Side-chain replacements in a nanobody against ribosome hibernation promoting factor

The starting design is a 112-residue nanobody that lies along a helix of its target, the ribosome hibernation promoting factor of Pseudomonadota, and reaches the neighbouring loop and N-terminus. Nothing here was measured: the structures and all effects on binding are computed.

Target sequence: MNLSISGRRLDVTPAIREYVTNKLARVLRHFDHVIDTQVMLSVEPLRHKAEITMHLSGKDIHCEAVDENLYAAIDLLIDKLDRQVIKHKDKLQNHANESVKRHSAAESAPQP

Starting nanobody sequence: EVQLVESGGGLVQAGGSLRLSCVASGISIIGYAMAWYRQPPGNERDWVATIVGRLTFYADSVKGRFTVSRDNAKNTLYLQMNSLEPEDTATYYCWDIDNDIWGQGTLVTVSS

Folding the sequences together gives this model.
């Protein structure tokens, strides 16, 4: 997998690269079928934006977040990405579980 | 007890090579996000490399010269350092990002 970190009106410093990489690594621990990942960081007064596009086999995940602080925007982005990766992983597990459930039959009652 | 123990440091001439090891005990490092950091004398700790699954990431200052890898059978993280420069002189630490555990460090000295 290739990781691309780009800046718009921002030089991506070693500190920013380290921060993004290590935060992303915690997400990638749970899911390693990633083809590539593109991160774009944009800086404007009081409106810093972090965007990520993660290319999986058969699916792309795109997330973005905005905050007055760039590191806070990155934190929010990573939280959103983590939820999407977990959701995708659960979808794959649910397909396996649905195969097992067809042998058992009957839908469960909806949860509140 | 979970411990990370670095070894393989020493004195090497510029242009030389060295391989550092980080042996984990009390926990398997398989699948965890792991990193190498270094602290040059009198300076702050700098990020060197991160590995998660098959994915590897490097600081620009070491890219192309250093290779991080893992031997799951030996529960060991490696850092292969080639084309060493005096600026690579530092104490090198391994870090388990997921569990927030640091090793004690191993000193690398690169002489001209």
């Amino acid at each position: 997998m290739n990781l691309s970190i780009s800046g718009r009106r921002l030089d991506v410093t070693p500190a920013i690269r380290e921060y993004v990489t290590n935060k992303l690594a915690r997400v990638l621990r749970h899911f390693d079928h990633v083809i590539d990942t593109q991160v774009m960081l944009s800086v404007e007064p009081l409106r810093h934006k972090a965007e990520i596009t993660m290319h999986l086999s058969g699916k792309d995940i795109h997330c973005e977040a905005v905050d007055e602080n760039l590191y806070a925007a990155i934190d929010l982005l990573i939280d959103k990405l983590d939820r999407q990766v977990i959701k995708h992983k659960d979808k794959l597990q649910n397909h396996a579980n649905e195969s097992v459930k067809r042998h058992s039959a009957a839908e469960s009652a909806p949860q509140p | 007890e979970v411990q990370l123990v670095e070894s393989g440091g020493g004195l090497v001439q510029a242009g030389g090579s060295l391989r550092l090891s980080c042996v984990a005990s009390g926990i398997s490092i398989i699948g965890y996000a792991m990193a190498w950091y270094r602290q040059p004398p009198g300076n702050e700790r700098d990020w060197v490399a991160t590995i998660v699954g098959r994915l590897t990431f490097y600081a620009d200052s070491v890219k192309g010269r250093f290779t991080v890898s893992r031997d799951n059978a030996k529960n060991t993280l490696y850092l292969q350092m080639n084309s060493l420069e005096p600026e690579d002189t530092a104490t090198y630490y391994c870090w388990d990002i997921d569990n927030d555990i640091w090793g004690q460090g191993t000193l690398v000295t690169v002489s001209s």

Residues are numbered sequentially along each chain, without an antibody numbering scheme. The binder's framework residue Y37 hydrogen-bonds to target E18 and N22, while its W47 rests against target E18 and T21. In CDR1, A33 meets target A25. In CDR2, T50 hydrogen-bonds to target N22, and V52, L55 and F57 cover a largely nonpolar surface that includes target M1, L3, T21, A25 and L28. In CDR3, I97 lies against target N22 and R26. Just beyond the helix, target R29 touches binder Y32 and V52 and forms a salt bridge with binder D98.

The first variant, V52→N/D98→N in the binder, ranks worse than the starting design. V52 had touched target A25, L28 and R29, and D98 had paired with the charge of R29. The variant has no reliable pose, so its contacts are unknown. A polar amide on a nonpolar patch and the loss of a salt bridge are both plausible costs, but this pair cannot separate them.

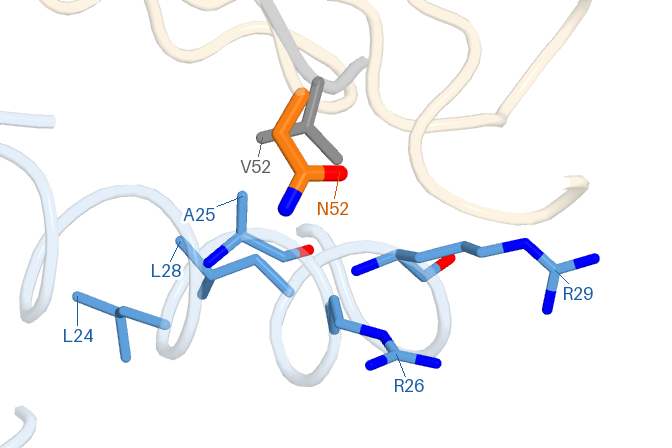
V52→N superimposed on the earlier pose near target A25, L28 and R29, with the old side chain gray, the new one orange and target residues blue. Each close-up shows one of several predicted models, with close polar atoms joined by dashes; the text goes by what most predictions agree on, which may be fewer bonds.

D98→S, made alone in the starting design, is predicted to be damaging. Serine is shorter than aspartate and uncharged, so it cannot keep the salt bridge to target R29. That loss is a likely cause in this setting, although the variant cannot be placed on the target with confidence.

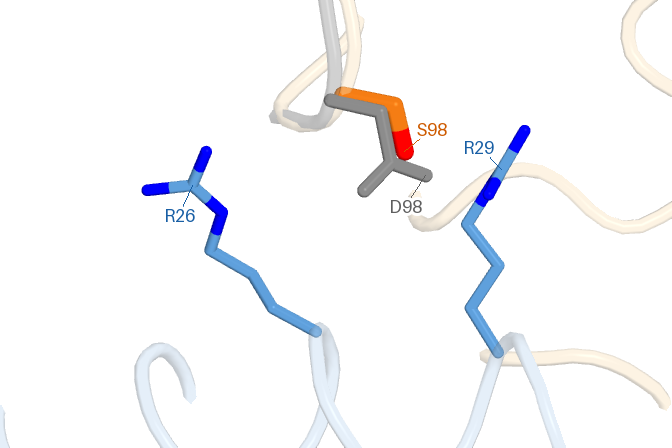
D98→S superimposed on the earlier pose, with target R26 and R29.

With Y32→D in CDR1, predicted affinity decreases. The tyrosine had lain against target R29, and no dependable pose emerges without it. An aspartate might attract the arginine, but that possibility apparently does not make up for the ring here, where binder D98 already supplies a negative charge.

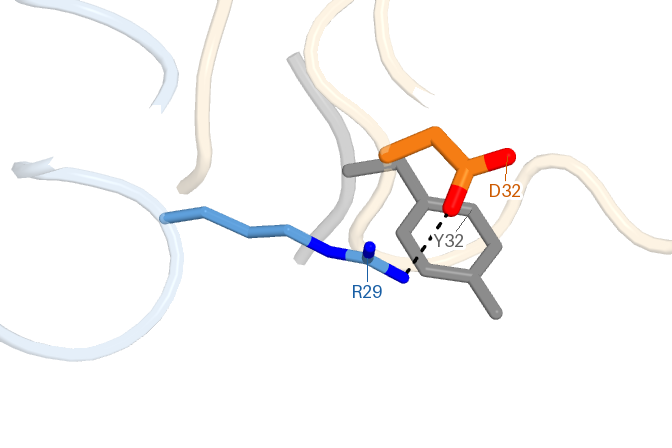
Y32→D beside target R29.

Y32→Q also ranks worse than the starting design. Glutamine is neutral and longer than aspartate, yet it too leaves the binding geometry uncertain. The two results suggest that, in the starting design, a broad aromatic surface serves target R29 better than either polar side chain.

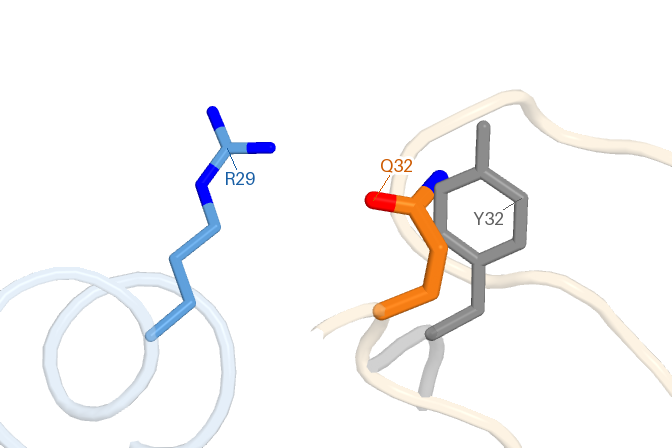
Y32→Q beside target R29.

The CDR2 replacement G53→N is predicted to be advantageous. Glycine made no lasting contact, whereas asparagine hydrogen-bonds to the backbone of target L28 and R29 and rests against target D32. Backbone groups at the end of a helix often lack partners, which probably makes this a good place for an amide. This variant becomes the best design so far, and N53 is carried forward.

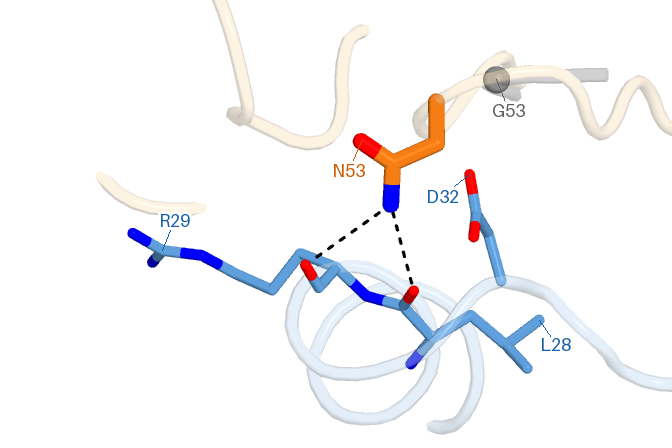
G53→N with target L28, R29 and D32.

L55→I/F57→I ranks far worse than the best design so far. Binder L55 had touched target M1 and L28, and F57 had spanned target M1, L3, T21 and L28. Both positions stay hydrophobic, so shape is the likelier problem, since isoleucine branches close to the backbone. No trustworthy pose is obtained, and neither replacement can be singled out.

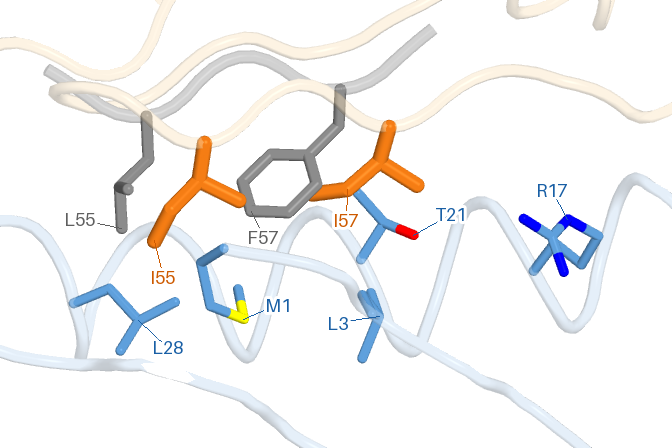
L55→I/F57→I with target M1, L3, R17, T21 and L28.

Predicted affinity decreases sharply with A33→T/T50→Y. Binder A33 had sat against target A25, and T50 had hydrogen-bonded to target N22. Both replacements add bulk where the nanobody lies close to the helix. Crowding is a reasonable inference, though there is no reliable structure to show it.

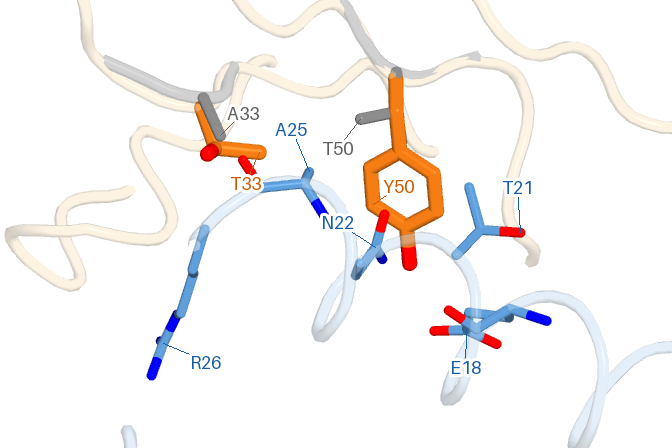
A33→T/T50→Y superimposed on the earlier pose, with target E18, T21, N22, A25 and R26.

L55→F/F57→L is predicted to be severely damaging. The variant exchanges the two side chains that covered target M1, L3, T21 and L28, and it has no well-defined pose. Because the overall composition is unchanged, the result suggests that this patch is sensitive to where the bulk sits.

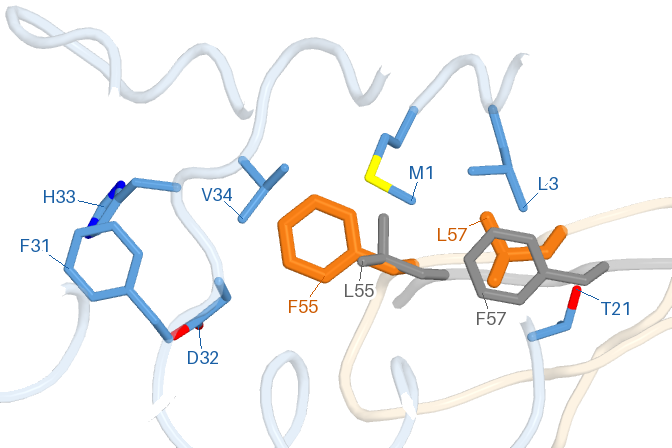
L55→F/F57→L with target M1, L3, T21 and the loop from F31 to V34.

On its own, D98→N ranks far worse than the best design so far. Asparagine has nearly the shape of aspartate but lacks the charge that paired with target R29. Its contacts cannot be assigned, but together with the serine result it points to a need for negative charge near that arginine.

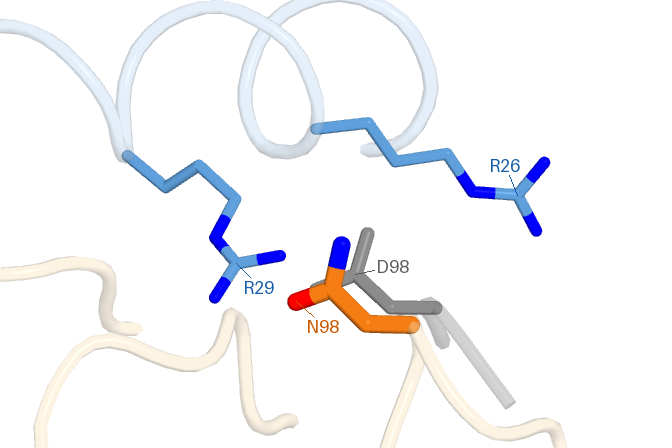
D98→N with target R26 and R29.

N53→K is predicted to be tolerated, ranking about the same. Lysine keeps the hydrogen bond to the backbone of target R29 and loses the one to L28, while adding contact with R29 and a salt bridge to target D32. The gains and the loss seem to balance, and N53 stays in the design.

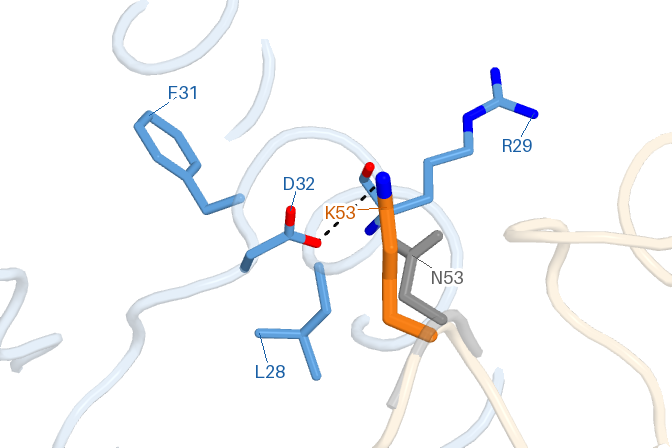
N53→K with target L28, R29, F31 and D32.

F57→L alone brings a large decrease in predicted affinity. The ring had reached target M1, L3, T21 and L28, and with leucine the binder finds no convincing pose. This replacement could therefore account for the poor showing of the earlier exchange, although that does not clear phenylalanine at position 55.

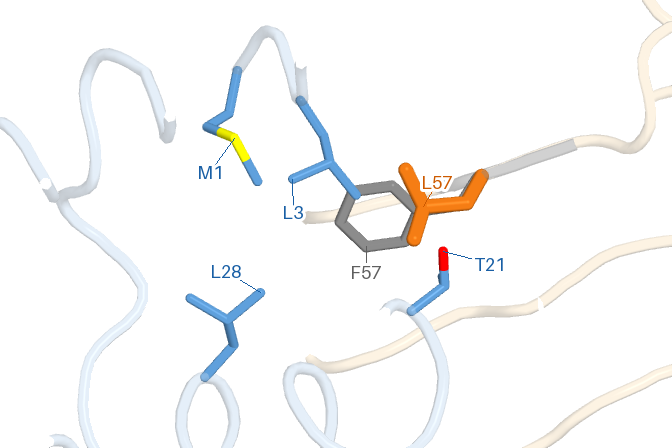
F57→L superimposed on the earlier pose, with target M1, L3, T21 and L28.

The variant I30→E/F57→V ranks better. Valine retains contact with target L3 and T21 but gives up M1 and L28, and E30 only grazes target H30, where isoleucine had no steady contact. Elsewhere the interface shifts. Binder G31 gains a backbone-to-backbone hydrogen bond with target H30, binder Y32 now rests on H30, and binder T50 meets target T21. In exchange, binder V52 loses its contact with target R29, N53 its hydrogen bond to that residue, and L55 its contact with target L28.

Position 57 thus does not always need a ring. Compact valine may allow a reseating that leucine does not, or E30 may favor the new approach of CDR1, but neither is tested alone. Both are carried forward in the best design so far.

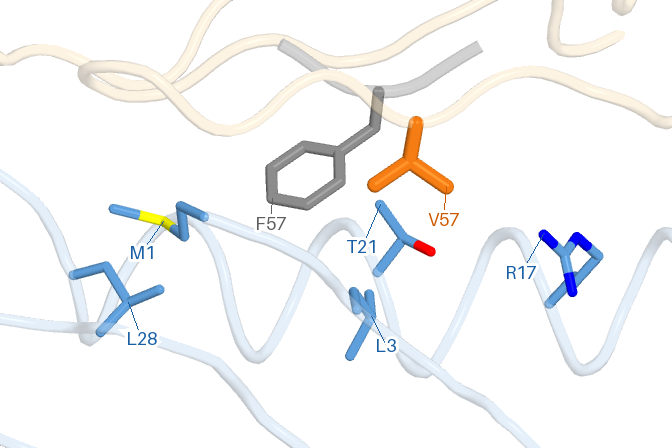
F57→V with target M1, L3, R17, T21 and L28.

V52→E/L55→F is predicted to be strongly damaging. V52 had fitted against target A25 and L28, and L55 against target M1 and L3. A carboxylate would be costly to bury on that nonpolar surface, and phenylalanine may fit poorly at the N-terminus. With the pose unresolved, either or both could be responsible.

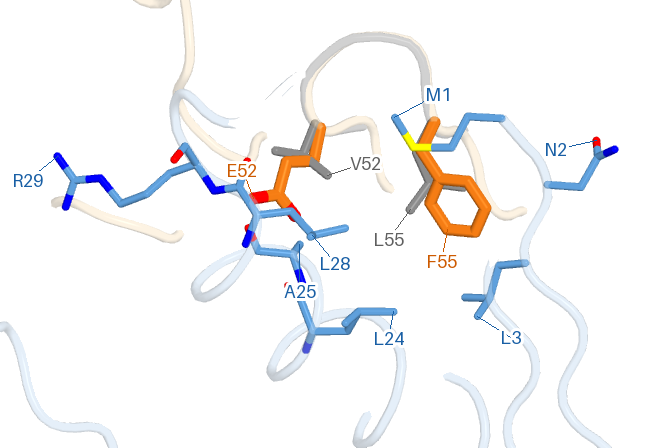
V52→E/L55→F superimposed on the earlier pose, near target M1, L3, A25 and L28.

The single replacement L55→N ranks far worse. Asparagine is roughly as long as leucine but offers a polar amide in place of the hydrocarbon that touched target M1 and L3. The variant cannot be positioned reliably, which is consistent with this hydrophobic contact helping to anchor CDR2.

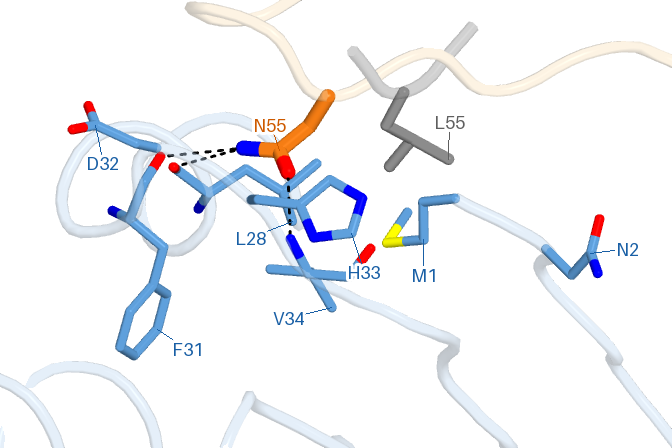
L55→N with target M1, N2, L28 and the loop from F31 to V34.

With Y32→D/D98→S, predicted affinity increases. Binder position 32 gives up its contact with target H30 and forms a salt bridge with target R29, while S98 still touches R29 without pairing with its charge. Binder E30 also gains a backbone hydrogen bond to target H30. This is now the best design so far, and both replacements are kept.

Each of these replacements ranked worse alone in the starting design. Together they move the arginine's acidic partner from CDR3 to CDR1, so one may compensate for the other. The design has also acquired E30, N53 and V57 since those tests, and the changed surroundings may matter as much as the pairing.

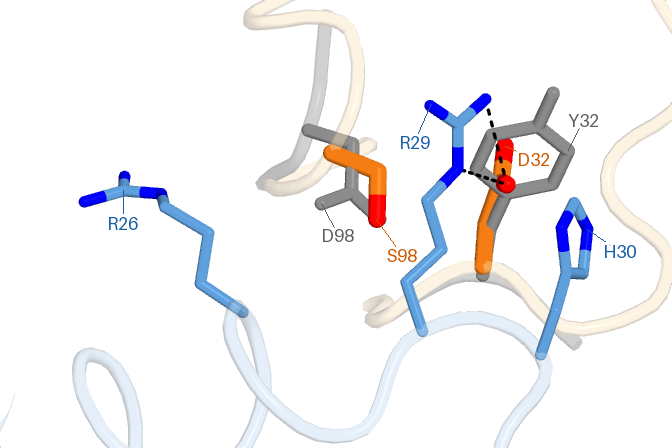
Y32→D/D98→S with target R26, R29 and H30.

The binder replacement D32→I is predicted to be highly damaging. Isoleucine scarcely reaches target R29, and the salt bridge disappears. So do the hydrogen bonds from binder E30 and G31 to target H30, and from binder N53 to the backbone of target F31. Binder V52 and S98 gain interactions with R29, but these evidently fall short. The aspartate appears to help hold the nanobody against the whole loop.

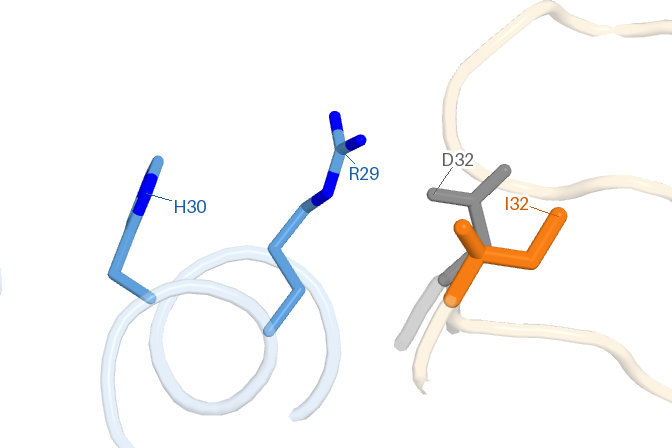
Binder D32→I with target R29 and H30.

R54→F in CDR2 ranks far worse. The arginine had formed a salt bridge with target D32 and a hydrogen bond to its backbone, whereas phenylalanine makes no persistent contact. The CDR1 hydrogen bonds to target H30 are lost too, as is the contact of binder N53 with target D32, despite new contacts with target R29 and L3. This acidic edge of the site seems to call for a positive, hydrogen-bonding partner.

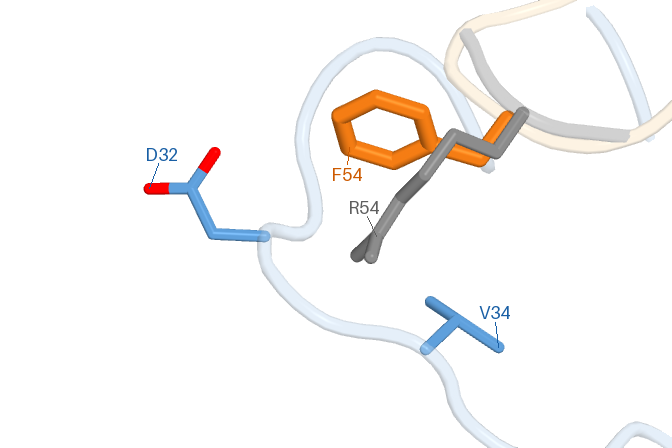
R54→F with target D32 and V34.

Predicted affinity decreases with the binder replacements D32→Q/N99→L. Glutamine hydrogen-bonds to target R29 in place of the salt bridge, and leucine loses the faint contact N99 had with that arginine. Binder V52 and L55 gain contacts with target R29 and L3 respectively, but the CDR1 hydrogen bonds to target H30 again vanish. The lost charge is a plausible cause, as with isoleucine, although L99 may contribute.

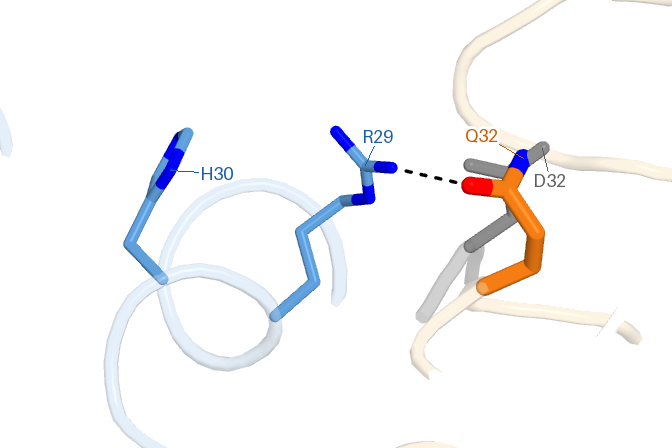
Binder D32→Q with target R29 and H30.

The best design overall carries I30→E/Y32→D/G53→N/F57→V/D98→S. It ranks far better than the starting design, and its interface is predicted with confidence.

Final nanobody sequence: EVQLVESGGGLVQAGGSLRLSCVASGISIEGDAMAWYRQPPGNERDWVATIVNRLTVYADSVKGRFTVSRDNAKNTLYLQMNSLEPEDTATYYCWDISNDIWGQGTLVTVSS

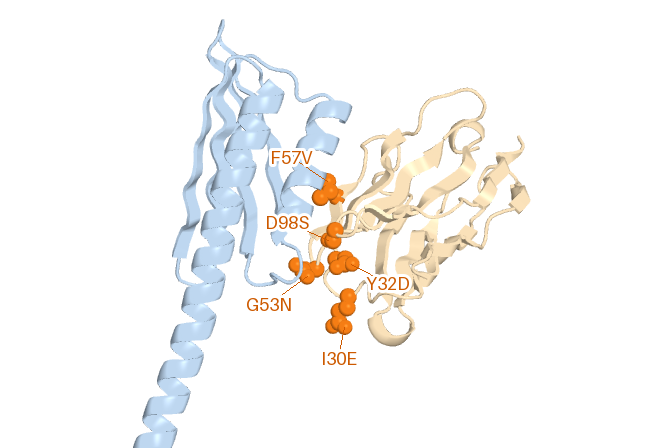
The final complex, with the target pale blue, the binder pale orange and the side chains that differ from the start as orange spheres.

The predictions favor a binder that combines a close fit along the helix with polar contacts to the loop beyond it. At the loop, they favor an acidic partner for target R29, supplied in the end by binder D32 alongside S98, and a basic partner for target D32, supplied by binder R54. Position 53 suits a side chain that can hydrogen-bond to the target backbone, with asparagine and lysine about equal where compared. The backbone of binder E30 and G31 adds hydrogen bonds to target H30.

Along the helix and N-terminus, the favored design keeps compact A33, T50 and V52, a hydrophobic leucine at 55, and valine at 57, which arrived together with E30. Binder Y37, W47 and I97 also contact the helix but were never varied. The predictions argue against leaving target R29 without a negative charge nearby, and against phenylalanine at 54, asparagine at 55 or leucine at 57. Paired replacements also caution against added bulk at 33 and 50 and polar groups at 52. These preferences depend on context, since replacements that rank worse singly can rank better together in a later design.